A nanobody against a Bacteroidota single-stranded DNA-binding protein

The surface covered by this nanobody, on the single-stranded DNA-binding protein of a Bacteroidota bacterium, was a helix bearing exposed aromatic and charged side chains, together with the neighbouring strands. All structures and binding changes described here are computational predictions, not experimental observations.

Target: MRGVNKVILMGNVGSDPEIQTLEGGIKLAKFRLATTEGIKDKNGNRITEWHNIVAWRFLGEFCLKYVHKGDLVFIEGRLRTHSWNDANNNKHYKTEVIADTVNIHSKKESPRNNSETSITASVEAPVEPGSSDQSDDLPF

Starting nanobody: QVQLVESGGGLVQAGGSLRLSCAASGFTISIYIMAWYRQAPGKEREWVAAIFARYGWTKYADSVKGRFTISRDNAKNTVYLQMNSLKPEDTAVYYCYVQARRDYWGQGTQVTVSA

This is the structural model for those sequences.
Amino acid sequence: MRGVNKVILMGNVGSDPEIQTLEGGIKLAKFRLATTEGIKDKNGNRITEWHNIVAWRFLGEFCLKYVHKGDLVFIEGRLRTHSWNDANNNKHYKTEVIADTVNIHSKKESPRNNSETSITASVEAPVEPGSSDQSDDLPF
Amino acid sequence: QVQLVESGGGLVQAGGSLRLSCAASGFTISIYIMAWYRQAPGKEREWVAAIFARYGWTKYADSVKGRFTISRDNAKNTVYLQMNSLKPEDTAVYYCYVQARRDYWGQGTQVTVSA
Repeated sequence: MRGVNKVILMGNVGSDPEIQTLEGGIKLAKFRLATTEGIKDKNGNRITEWHNIVAWRFLGEFCLKYVHKGDLVFIEGRLRTHSWNDANNNKHYKTEVIADTVNIHSKKESPRNNSETSITASVEAPVEPGSSDQSDDLPF
Repeated sequence: QVQLVESGGGLVQAGGSLRLSCAASGFTISIYIMAWYRQAPGKEREWVAAIFARYGWTKYADSVKGRFTISRDNAKNTVYLQMNSLKPEDTAVYYCYVQARRDYWGQGTQVTVSA
């Protein structure tokens, strides 16, 4: 029977998305998303998990324009694992999160590309996800 | 149970205008990429316009820029395509589309532009 394959992530973007155009003109954007645990491991370090995010077609084009390194984003999607055999017949795996939705909670303040408008929103942005003020604005 | 229902198609003279509607049910349109595609007889289905309403993101195919406008009414859960300065080349079946976990398409509405 059918199972459930659902991923929900909120974290910071590790680098600006990369665009890839496949045969047939289909586009996708790829970027890495960091999620960091609130608790520390035995060595006093917070555990950060890196996720490979893939956004197809128009969502990818949206991400290329609106998602930047350092942004806090909320992702809903699904896991997709690819496998292949190497020359020694050893099996390898890569797991990606195929984004179904992307919601940008805050933009990291940056030097400008179109400077006139970039600063006004920062008063409301870069708020910790644990802040009670933020949950009221989420559309989920 | 996601449904997309197009309306507003018809016959119009070149230079005229039509407004297409896509009523959506089973999901909230504002948080997904919505788009219009069209397919002329004997041709491949082609993209026309796209919208991500929450962020004000819109995109248009070069062939319709300046003539077509995609918009929405969140209260009615409806996406629109305002088509102005219509040309015979715009004759096609127009399809509403949502990019989600899988692709969902409407049944299409015919637009015919006479010379």

Numbering runs sequentially along each chain, not by antibody convention. Initially, binder I33, A35, Y37, W47 and A50 surrounded target F58, while binder F52 and W57 lay further along the helix. Binder Q99 hydrogen-bonded to the target backbone, and binder K59 and D103 formed salt bridges with target E61 and R57, respectively.

The first variant combined R54Q in CDR2 with A100S in CDR3 and scored above the starting design. Neither original residue had a steady contact, and in a shifted pose the glutamine only grazed target N103 and the serine target D100. Such marginal contacts hardly explain the gain, but both substitutions entered the baseline.

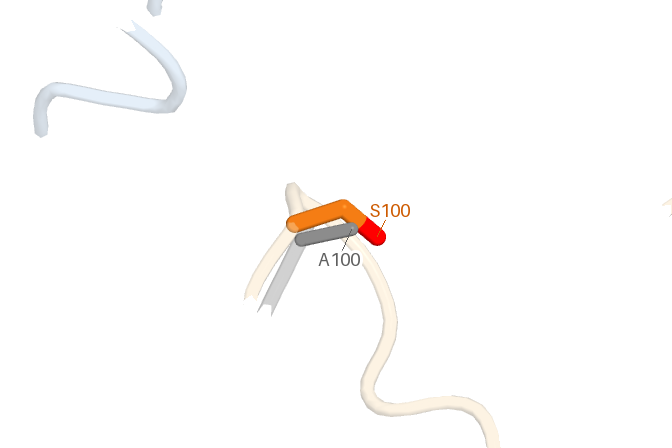
Binder A100S, with the old side chain gray and the new one orange; target residues, blue in close-ups, are too distant to appear here. Dashes in these pictures mark polar contacts in a single prediction; some don't hold up in repeat predictions, and the text doesn't count them.

I31P in CDR1 strengthened predicted binding and was kept. Isoleucine had only brushed target T101, whereas proline packed against it, perhaps helped by its ring restraining the loop. As the pose shifted, binder F52 reached target L59, while binder Y37 and Q99 lost their contacts with target F58.

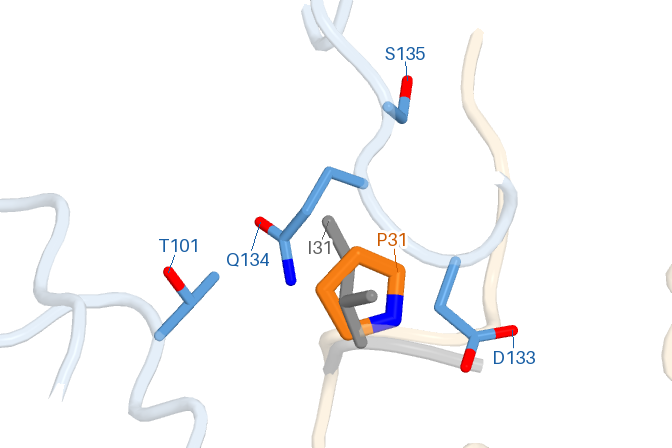
Binder I31P, with the old binder superposed on the new pose, near target T101, D133, Q134 and S135.

F52V in CDR2 with R101K in CDR3 scored far below the baseline. The phenylalanine had rested on target L59 and F62, and the arginine had engaged target R78, D100 and the N5 backbone. The variant could not be placed reliably, so losing the ring or the guanidinium group is only a possible explanation.

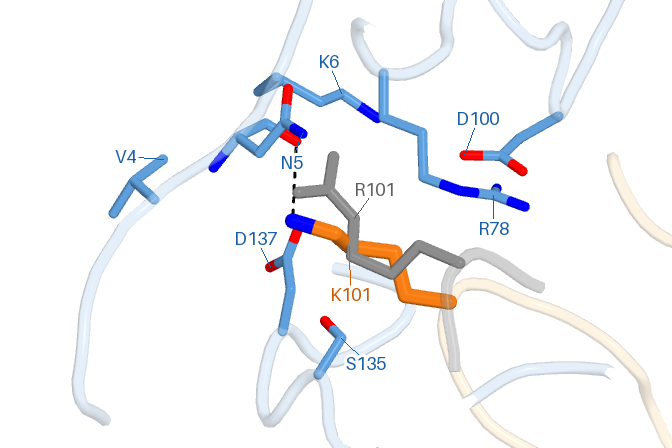
Binder R101K, with target residues including N5, K6, R78 and D100.

G56I in CDR2 was disfavored by the calculation. Glycine had no stable contact, and isoleucine merely skimmed target S118. Binder Q99 regained its hydrogen bond to the target F58 backbone, but binder W57 came off target E61, suggesting that a branched side chain here disturbed the loop.

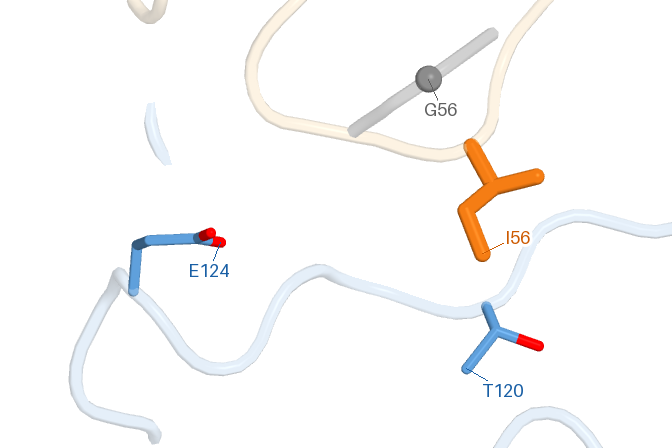
Binder G56I with target T120 and E124.

Pairing F52V with K59R, both in CDR2, made predicted binding much weaker. The lysine had packed and formed a salt bridge with target E61, which arginine could in principle also do. No dependable pose emerged, but this second large drop cast suspicion on F52V, without isolating it.

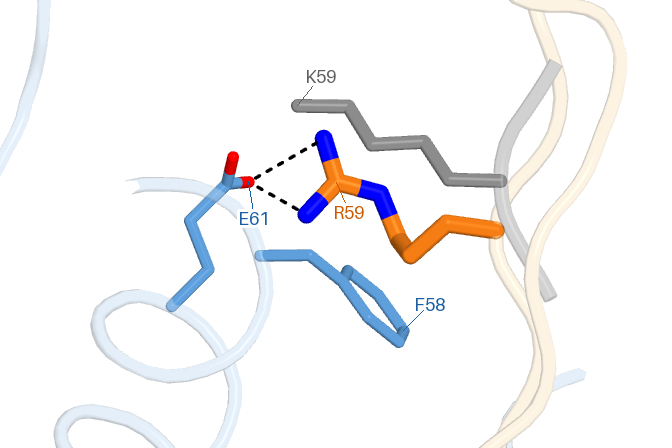
Binder K59R beside target F58 and E61.

The modelled interaction got weaker with F27L in CDR1 and S100V in CDR3. Leucine lost the phenylalanine's packing against L138 in the target's C-terminal tail. Serine had lightly touched target D100 and L138, and valine only grazed target R78 and D100, charged neighbours that offer a nonpolar group little.

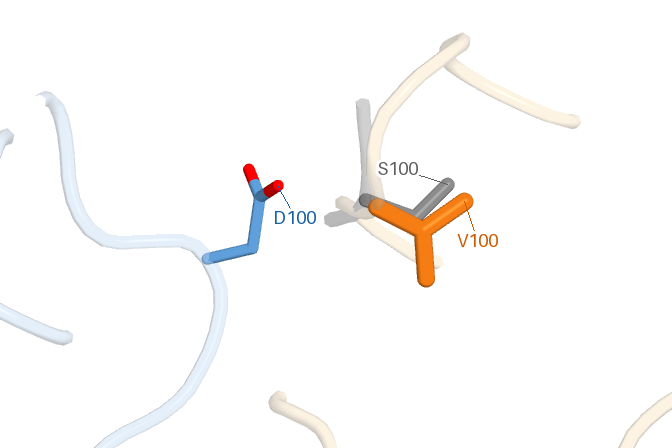
Binder S100V near target D100, with the old binder superposed on the new pose.

Q54Y in CDR2 scored level with the baseline and was not adopted. The glutamine's glancing contact with target N103 disappeared, and tyrosine found no steady partner, consistent with this side chain contributing little at that stage.

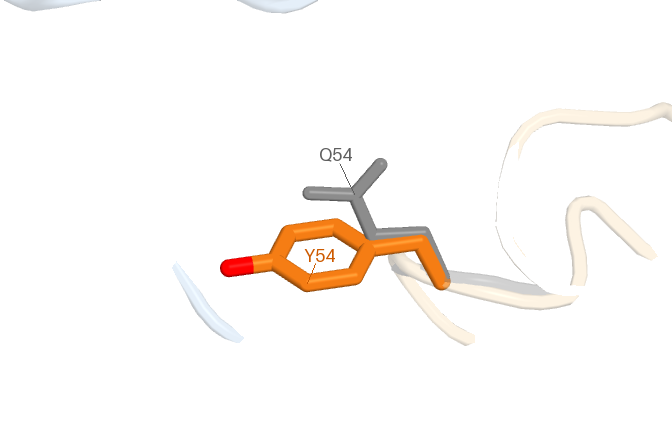
Binder Q54Y, with the old binder superposed on the new pose and no target residue near enough to draw.

S30Y in CDR1 with I51M in CDR2 left predicted binding essentially unchanged, so the baseline stood. Neither position held a target contact before or after. The shifted pose restored the contacts of binder Y37 and Q99 with target F58, but separated binder P31 from target T101 and binder F52 from target L59, changes that may have cancelled.

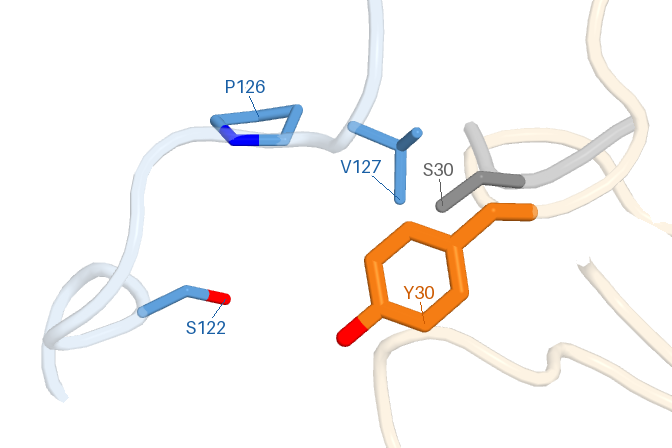
Binder S30Y near target S122, P126 and V127, with the old binder superposed on the new pose.

Y55W in CDR2 was computed to be unfavorable. Tyrosine had packed against target F62 while hydrogen-bonding to target N103 and the I104 backbone. Tryptophan lay against F62 and I104 without those bonds, and binder R101 lost its backbone hydrogen bond to target D100. The larger ring apparently could not replace a hydroxyl suited to this strand.

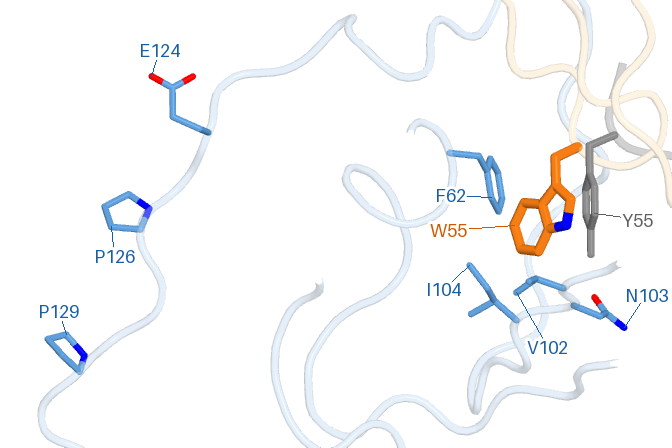
Binder Y55W, with target residues including F62, V102, N103 and I104.

Y55N in CDR2 together with D103Y in CDR3 was strongly disfavored by the calculation. The substitutions removed the ring that had covered target F62 and the carboxylate that had paired with target R57. Either loss could have mattered, and there was no trustworthy pose to examine.

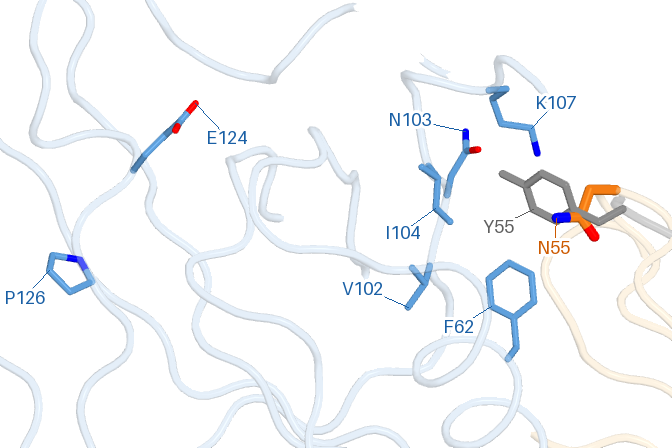
Binder Y55N, with target residues including F62, N103 and I104.

Predicted binding was weaker with P31A in CDR1 and R102K in CDR3. Alanine kept only a trace of the proline's contact with target T101, while lysine brushed target D137 where arginine had had no partner. Binder Y37 and Q99 gained contacts around target F58, but binder F52 left target L59 and binder W57 left target E61. This fits the earlier benefit of proline, although R102K may have contributed.

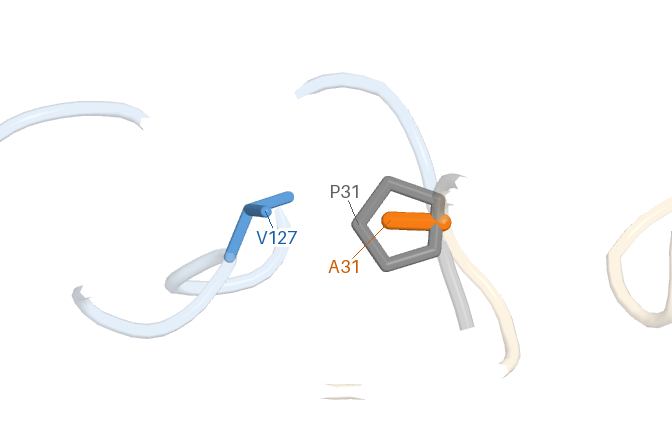
Binder P31A near target V127, with the old binder superposed on the new pose.

F27L with R101L scored below the baseline. Position 27 again lost target L138, though binder Y55 picked up target P139. Leucine at 101 still packed against target R78 and kept the backbone hydrogen bond to target D100, but could supply neither the salt bridge to D100 nor the bond to the target N5 backbone. Those polar losses plausibly counted, but cannot be separated from F27L.

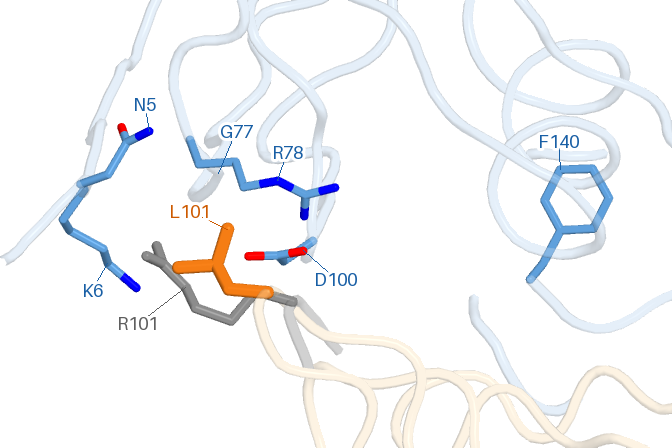
Binder R101L among target N5, K6, G77, R78, D100 and F140.

I51R in CDR2 and S100K in CDR3 weakened the modelled interaction. Arginine gave the previously unengaged position 51 a salt bridge with target D136, while lysine, like serine, only grazed target D100. Binder Q54 gained contacts with target F62, V102 and N103, but binder Y55 lost its hydrogen bonds and binder W57 left target E61. A new charge pair with the probably flexible tail seemed poor compensation.

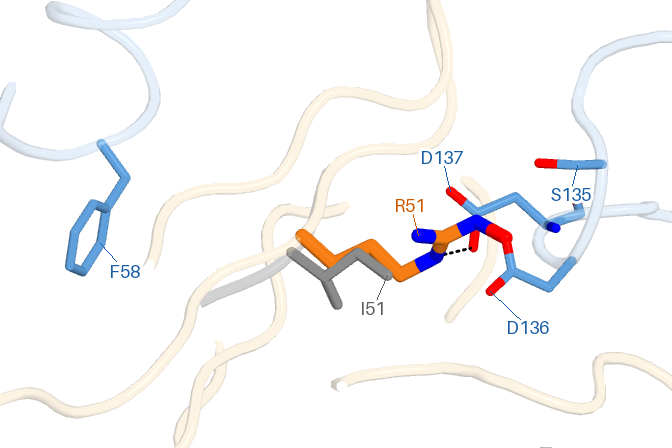
Binder I51R with target F58, S135, D136 and D137.

The combination of F27L and R101Y was computed to be unfavorable. Packing against target L138 was lost once more, and tyrosine scarcely reached target R78 and D100, making none of the arginine's polar bonds. Every variant containing F27L had fallen below the baseline, so the cost could belong to either substitution.

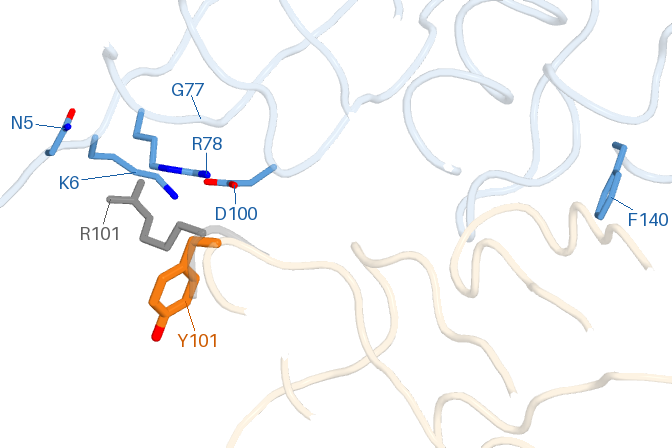
Binder R101Y among target N5, K6, G77, R78, D100 and F140.

With S100Y and R101Q, adjacent in CDR3, predicted binding was far weaker. Glutamine removed the charge that had paired with target D100, and tyrosine added bulk where serine had made only light contact. Both are plausible causes, but the pose was too uncertain to show new contacts.

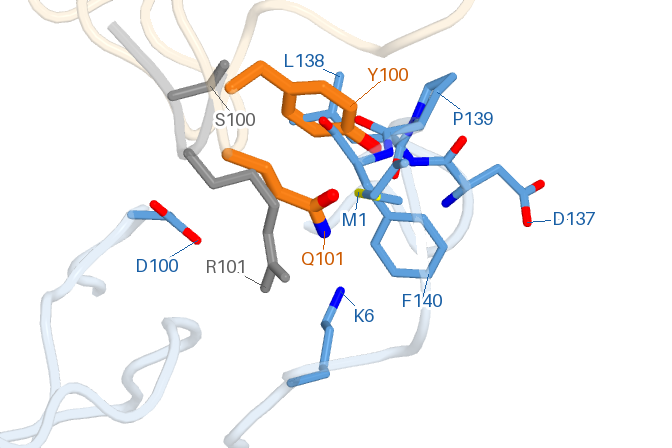
Binder S100Y and R101Q, superposed on the earlier pose, with target residues including K6, D100 and L138.

F52H in CDR2 with R102Y in CDR3 scored far above the baseline, and both were kept. In a shifted pose, histidine stayed against target F62 but gave up the phenylalanine's contact with target L59. Position 102 had no steady target contact as either arginine or tyrosine. These contacts do not explain so large a gain, and neither substitution can be credited alone.

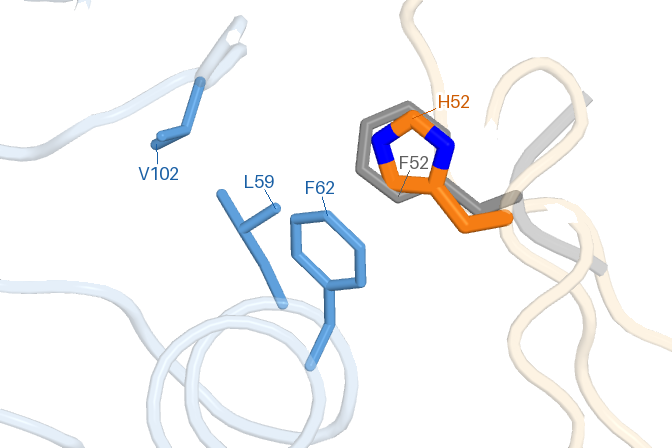
Binder F52H beside target L59, F62 and V102.

That variant was the best overall, carrying I31P, F52H, R54Q, A100S and R102Y. It scored far above the start, with a confidently predicted interface.

Final nanobody: QVQLVESGGGLVQAGGSLRLSCAASGFTISPYIMAWYRQAPGKEREWVAAIHAQYGWTKYADSVKGRFTISRDNAKNTVYLQMNSLKPEDTAVYYCYVQSRYDYWGQGTQVTVSA

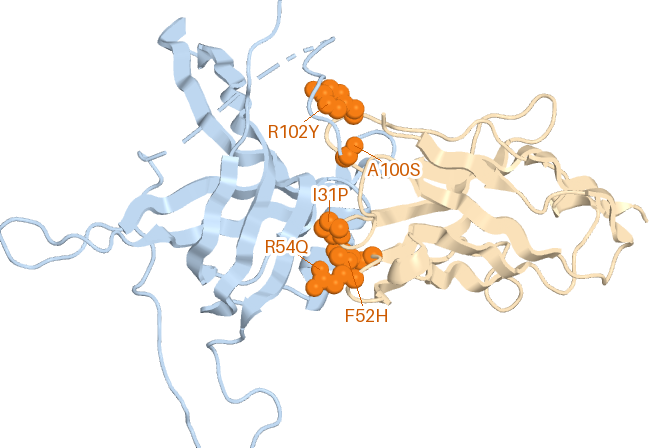
The whole final complex, with the target pale blue, the binder pale orange and side chains that differ from the start as orange spheres.

Taken together, the predictions favored a nonpolar and aromatic cover for the target helix: binder I33, W47, A50 and W57 around target F58, and binder H52, Y55 and W57 on target F62, with the latter two also reaching target Y66. A flat ring seemed to suit binder position 52. Proline was favored at 31, where it joined binder Y32 against target T101.

Around that core, the favored design placed specific polar groups. Binder Y55 hydrogen-bonded to target N103 and the I104 backbone, binder Q54 to target N103, and binder Q99 to the backbone of target W56, F58 and L59. Binder K59 paired with target E61. Binder R101 paired with target D100 and bonded to the backbone of target N5 and G77, despite nearby positive charges.

The calculation disfavored tryptophan at binder position 55 and isoleucine at 56 on their own. On the less direct evidence of paired substitutions, it also argued against valine at 52, leucine at 27, replacing R101, and reaching for the target's acidic tail at the expense of the Y55 hydrogen bonds.